Designing a minibinder against an anti-sigma factor antagonist

The target was an anti-sigma factor antagonist from Actinomycetes: MRIRTESGIGHTTVSLAGRFDAHEIGDFRKVVDLLIGPGSATLRLDLSNVVFVDSSALAEMLRSQKAAKAVGGEVILVNVSDPVRIILELTELQQVFTLESRTDPTTTTTTTTTTTTTTTTS

The starting design was a minibinder of 94 residues: NEEEEEEEDERSRRLRRRIIRRIAELIEKAARVGDSPEEIEELRKEIVKFMLKVYEEVEDDEELIESITGLFDILIKLLKLRLRRRRRRRRRSQ

The target site was mostly helical. It included small or polar residues (Ala22, His23, Gly26, Ser55, Ser56, Ala59, Thr91), larger hydrophobic ones (Leu58, Leu62, Ile86, Ile87, Leu90, Leu93) and the charged Arg29, Asp54 and Glu92. All structures were computer models, and all binding effects were predicted from them, not measured.

The first design carried Glu41Pro + Ile76Met, in the binder's second and third helices. The old residues had no assignable contacts, because the starting design had no reliable placement on the target. The variant was predicted to be a worse binder and was dropped. It could not be placed either, so contacts offered no explanation.

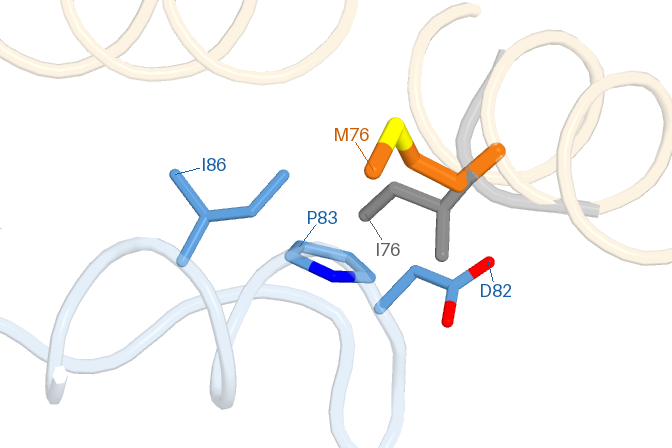
Ile76Met near target Asp82, Pro83 and Ile86, with the old side chain gray, the new one orange and target residues blue. In every panel, a dashed line is a polar contact in that particular model; a bond that most other predictions lack is treated as absent in the text.

Glu66Arg + Leu83Ile changed two third-helix residues of the starting design, again with no known contacts. Introducing the pair improved predicted binding, and this became the best design so far. The binder now had a defined pose, with Arg66 against target His23 and Ile83 grazing target Leu90. Arginine's long side chain may have suited the histidine ring, but neither mutation was tested alone.

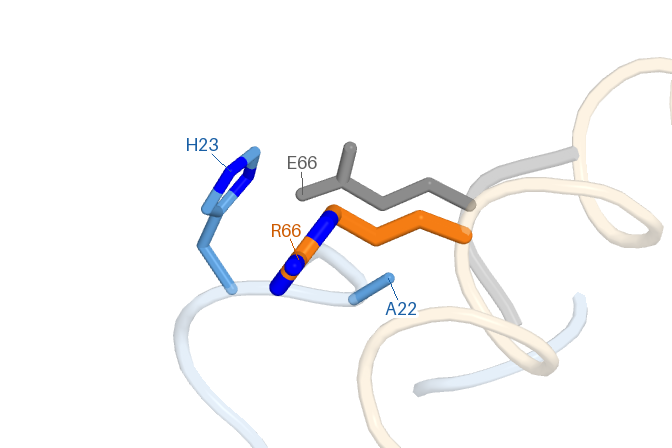
Glu66Arg with target Ala22 and His23.

Tyr55Asp + Lys80Tyr came next. Tyr55, in the second helix, lay against target Ser55, Ser56 and Ala59, hydrogen bonding to Ser55 and the backbone of Ser56. Lys80, in the third, rested on target Leu90. The modelled grip loosened greatly, and the pair was discarded. No dependable pose remained. A short, charged aspartate probably could not cover the surface that the ring had covered, though Lys80Tyr may also have contributed.

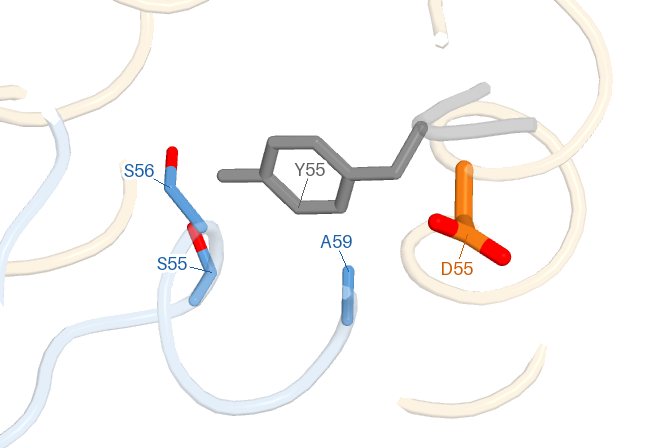
Tyr55Asp with target Ser55, Ser56 and Ala59.

Thr69Asn altered a third-helix residue that sat against target Asp54. With this mutation, the binder was predicted to bind far less readily, so threonine stayed. The variant had no settled position on the target. Both residues are small and polar, which suggested that threonine's branched shape and methyl group mattered here.

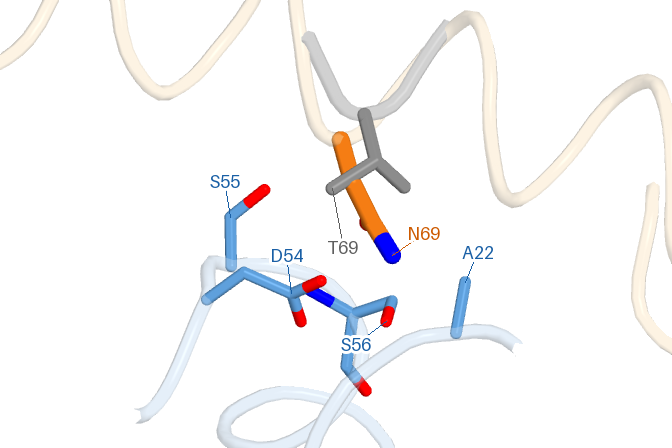
Thr69Asn with target Ala22, Asp54, Ser55 and Ser56.

Glu59Arg lay in the loop between the second and third helices, where the glutamate brushed target Arg29 and Arg63. Against the best design so far, it won on predicted binding and was kept. The backbone of Arg59 hydrogen bonded to target Arg29, and the residue packed against target Arg63 despite their like charges. Binder Glu56 switched its salt bridge from target Lys66 to Arg63, and binder Asp73 settled against target Asp54. Charge alone would have favored glutamate, so the gain perhaps came from better seating of the loop.

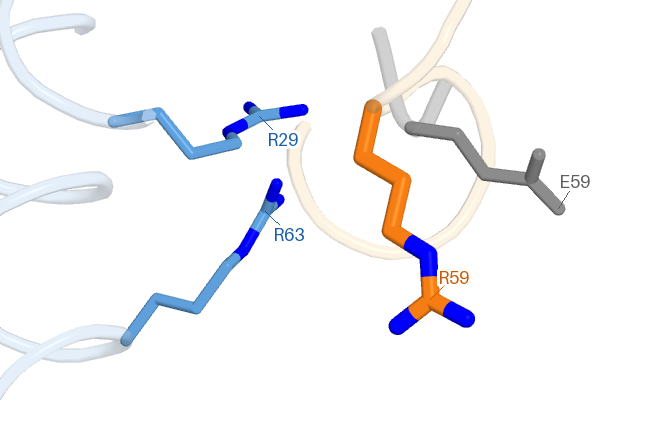
Glu59Arg with target Arg29 and Arg63.

Leu71Gly + Arg90Ala replaced two third-helix residues that had no lasting contact with the target. Applied to the best design so far, the pair favored binding in the prediction and was carried forward. Neither new residue engaged the target, but binder Leu52 gained contact with target Leu93. The helices may have shifted a little, although the contacts did not reveal how.

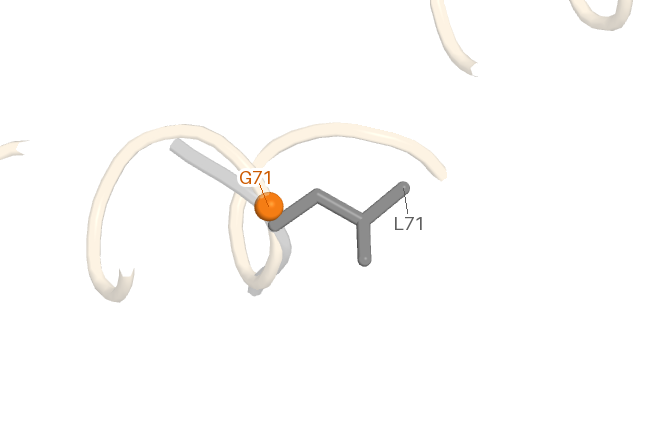
Leu71Gly, with no target residue close enough to draw.

Glu62Pro fell at the start of the third helix, where the glutamate just reached target Gly26. It was computed to be a roughly neutral change and was not adopted. Proline made no regular target contact, so that light touch seemed dispensable. A helix's first turn also tolerates proline better than its middle does.

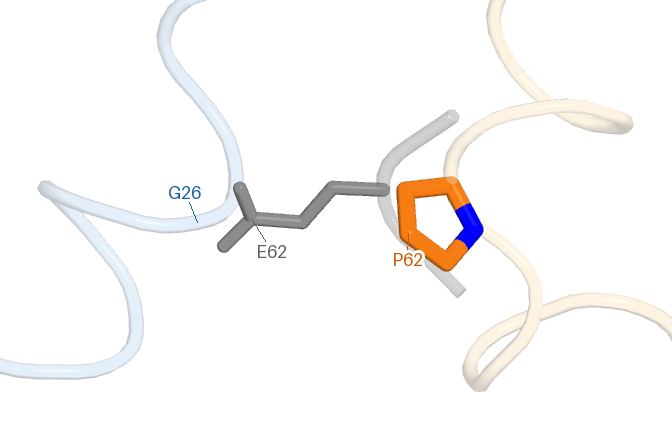
Glu62Pro with target Gly26.

Glu41Asp + Phe50Tyr + Glu56Asp changed three second-helix residues, none of which held a persistent target contact at this stage. When they were introduced, expected binding improved, and all three were retained. Asp41 lay near the like charge of target Glu92, Tyr50 stayed off the target, and Asp56 grazed target Arg63. These contacts did not explain the gain.

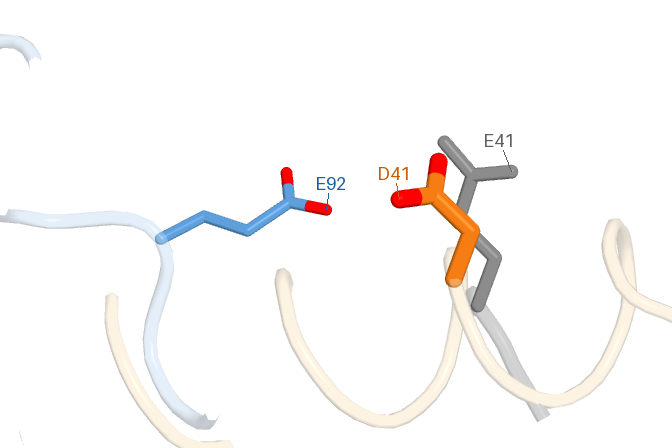
Glu41Asp with target Glu92.

In Met51Asp + Arg66Val, the second-helix methionine had rested on target Ser55, and the arginine on target Ala22 and His23. The predicted hold became far looser, and the design was set aside. It could no longer be placed with confidence. Burying a carboxylate at position 51 could have been costly, as could shortening the side chain at 66, but the two effects were not separated.

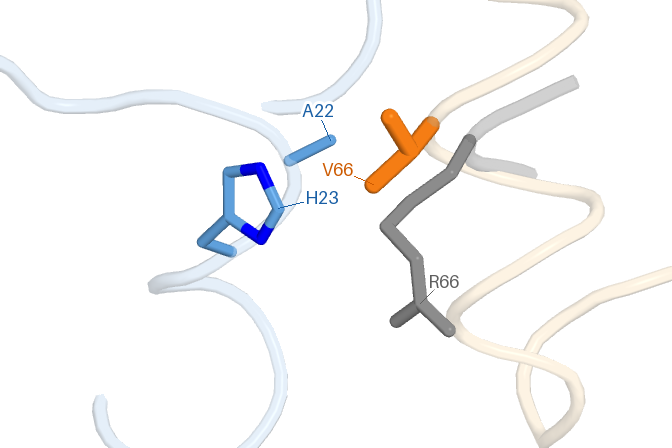
Arg66Val with target Ala22 and His23.

Asp61Asn removed a charge from a binder loop residue with no stable target partner. The binder was predicted to bind much as before, and aspartate stayed. Asparagine found no partner either, which suggested that this charge mattered little.

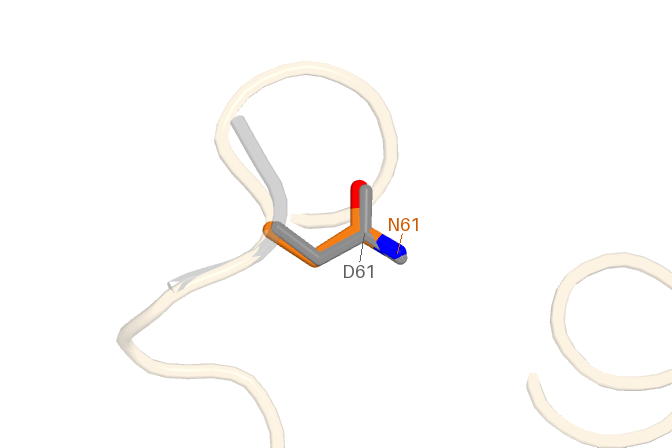
Asp61Asn, with no target residue within drawing range.

Leu52Phe + Arg66Leu altered the second-helix leucine that nestled among target Ala59, Leu62 and Leu93, along with the arginine over target Ala22 and His23. Against the best design so far, it lost heavily on predicted binding and was dropped. The binder took a different pose, in which its Phe52 met the target's Phe52, Asp54, Ser55 and Ile87, while Leu66 had no consistent contact. The ring may have been too bulky for leucine's niche, or losing arginine may have released the original pose.

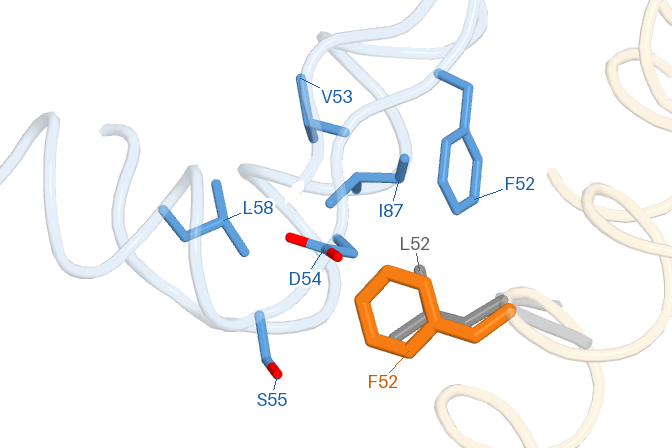
Binder Leu52Phe with target Phe52, Asp54, Ser55 and Ile87.

Leu52Ala + Ile65Tyr shrank that same leucine and enlarged a third-helix residue that skimmed target Ala22 and Ser56. Applied together, the mutations strongly disfavored modelled binding and were rejected. No clear pose emerged. Alanine plausibly left the hydrophobic patch unfilled, while tyrosine may have crowded a close approach to the target.

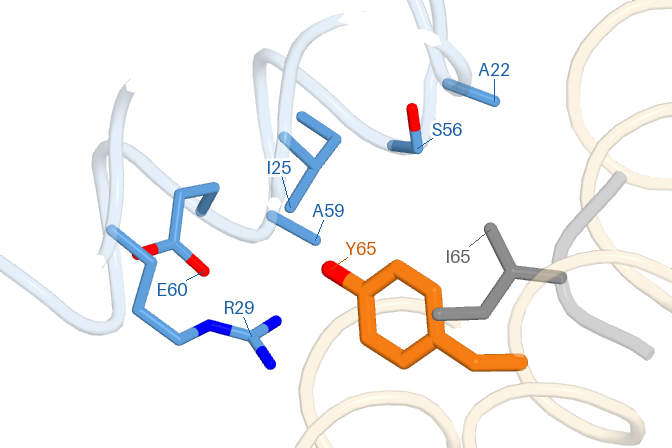
Ile65Tyr with target Ala22, Ile25, Arg29, Ser56, Ala59 and Glu60.

Arg59Tyr + Ile65Thr replaced the loop arginine that contacted target Arg29 and Arg63, and the isoleucine beside target Ala22 and Ser56. The prediction was an essentially neutral change, and the best design so far stood. Tyr59 kept the backbone hydrogen bond and leaned on target Arg29, Thr65 lightly touched target Ser56, and binder Asp60 lost its salt bridge to Arg29. A backbone bond needs no particular side chain, which may explain the tolerance.

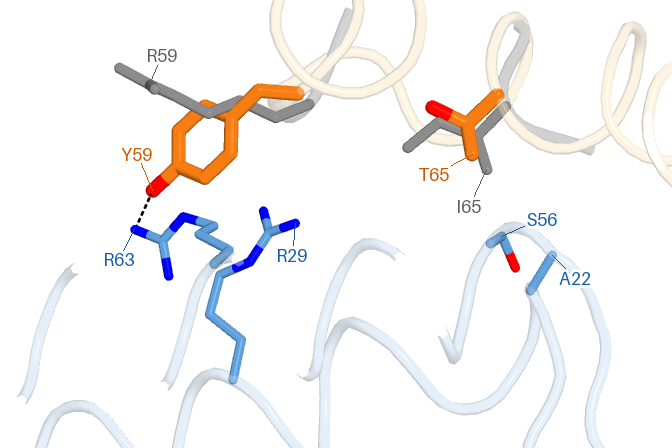
Arg59Tyr + Ile65Thr with target Ala22, Arg29, Ser56 and Arg63.

Arg59Phe + Glu62Asp + Asp73Ala changed the same loop arginine, the glutamate near target Gly26, and a third-helix aspartate. Although close to the like charge of target Asp54, Asp73 hydrogen bonded to both the side chain and the backbone of target Ser55. With these mutations introduced, predicted binding weakened sharply, and none was kept. The pose became uncertain. Since positions 59 and 62 had tolerated other residues, losing the Asp73 bonds was the likeliest cause, though an unproven one.

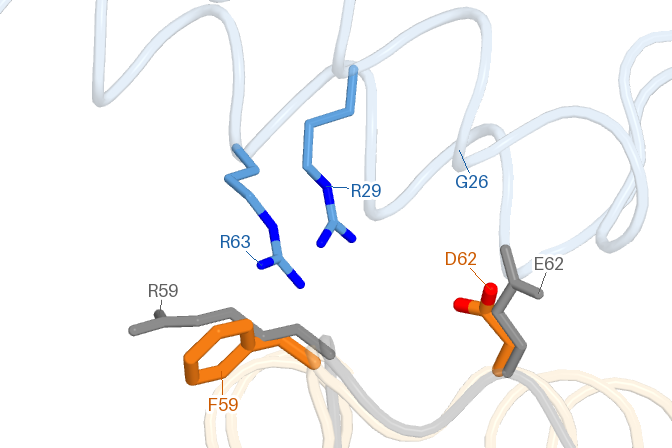
Arg59Phe + Glu62Asp with target Gly26, Arg29 and Arg63.

Arg91Ala trimmed a residue near the end of the third helix that did not regularly touch the target. The computed grip neither tightened nor loosened, and arginine stayed. Alanine also made no contact of note, consistent with a position outside the interface.

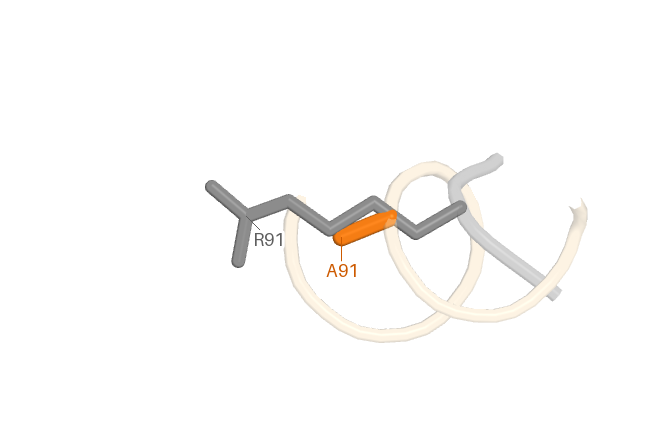
Arg91Ala, with no target residue near enough to show.

Arg44Lys + Glu62Val involved both ends of the site. Arg44, in the second helix, lay along target Thr91 and Glu92, formed a salt bridge with Glu92 and hydrogen bonded to the backbone of target Leu90. Glu62 only brushed target Gly26. The mutated binder was expected to bind much less readily and was discarded. Lys44 kept the salt bridge but lost the backbone bond and the Thr91 contact, while Val62 grazed target Arg29. Binder Val48, Asp60 and Ile76 lost their respective contacts with target Leu93, Arg29 and Ile87. Arginine's guanidinium group probably supplied more than charge, although valine could have shared the blame.

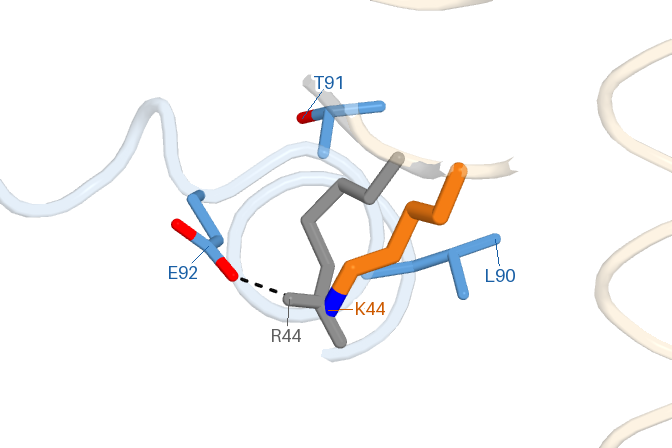
Arg44Lys with target Leu90, Thr91 and Glu92.

Tyr55Arg replaced the ring that covered target Ser55, Ser56 and Ala59. This tyrosine hydrogen bonded to both serines and, by now, through its backbone to target Arg63. Against the best design so far, the variant lost by a wide margin in predicted binding, and tyrosine stayed. No trustworthy pose was found. This single mutation isolated position 55, where a flexible, charged chain apparently could not replace a flat ring bearing a hydroxyl.

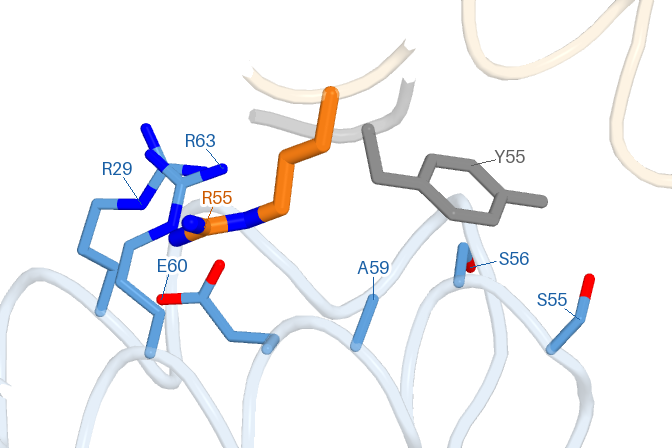
Tyr55Arg with target Ser55, Ser56, Ala59 and Arg63.

Ile76Leu + Lys80Arg changed the third helix, where isoleucine contacted target Ser55 and Ile87 and lysine contacted target Leu90. Applied to the best design so far, the pair favored predicted binding and was adopted. Leu76 lay against target Ile87, Leu90 and Thr91, Arg80 against target Ile86 and Leu90, and binder Leu79 now reached Leu90 too. Together they seemed to cover this hydrophobic patch more fully.

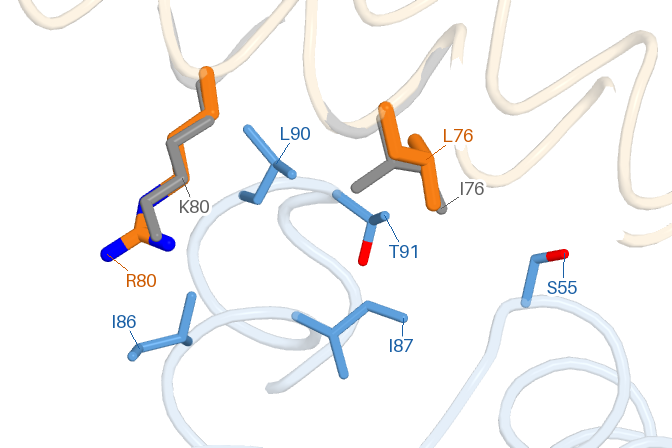
Ile76Leu + Lys80Arg with target Ser55, Ile86, Ile87, Leu90 and Thr91.

Asp9Thr + Pro37Ala + Leu43Ile changed one residue in the first helix and two in the second, none in sustained contact with the target. The set was predicted to be about neutral and was not carried forward. The new residues also stayed off the target, and binder Thr69 lost its contact with target Ala22 at no evident cost.

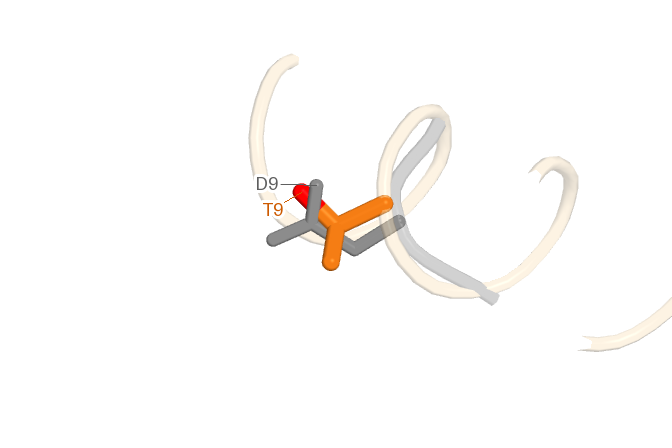
Asp9Thr, with no target residue close enough to appear.

The best design overall was the one completed by Ile76Leu + Lys80Arg. It also inherited Glu66Arg + Leu83Ile, Glu59Arg, Leu71Gly + Arg90Ala, and Glu41Asp + Phe50Tyr + Glu56Asp. It was predicted to bind far better than the start, through a confidently modelled interface.

Its sequence was: NEEEEEEEDERSRRLRRRIIRRIAELIEKAARVGDSPEEIDELRKEIVKYMLKVYDEVRDDEELIRSITGGFDILLKLLRLRIRRRRRRARRSQ

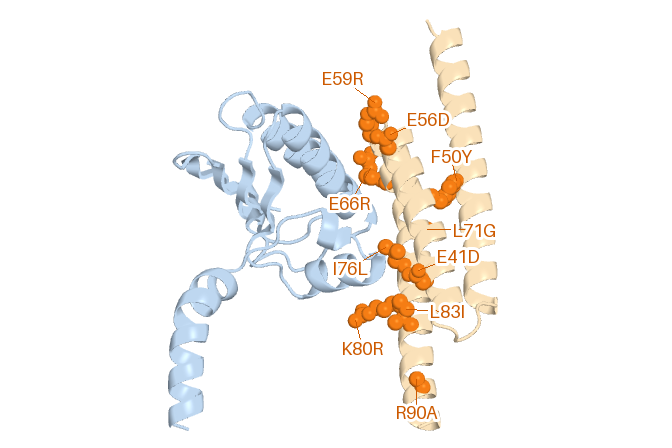
The final complex, with the target pale blue, the binder pale orange and side chains that differ from the start as orange spheres.

For this target, the predictions favored a binder that presented two helices and their connecting loop. On the second helix, they favored tyrosine at 55 over target Ser55, Ser56 and Ala59, aliphatic residues of moderate size at 48 and 52 around target Leu93, and arginine at 44 to reach both target Glu92 and the Leu90 backbone. In the loop, arginine or tyrosine at 59 supported a backbone bond to target Arg29, and in the best design Asp60 added a salt bridge.

On the third helix, the predictions favored arginine at 66 over target Ala22 and His23, threonine at 69 against target Asp54, and aspartate at 73 to accept hydrogen bonds from target Ser55. Leu76, Leu79 and the long side chain of Arg80 covered the hydrophobic patch around target Leu90.

The clearest mutations to avoid were Tyr55Arg and Thr69Asn, each predicted to be very damaging alone. Resizing Leu52, placing a charge at 51 and replacing Arg44, Arg66 or Asp73 also looked risky, although that evidence came only from combined mutations. At these positions, the predictions appeared to favor a close match of shape and hydrogen bonding over mere similarity in charge or polarity.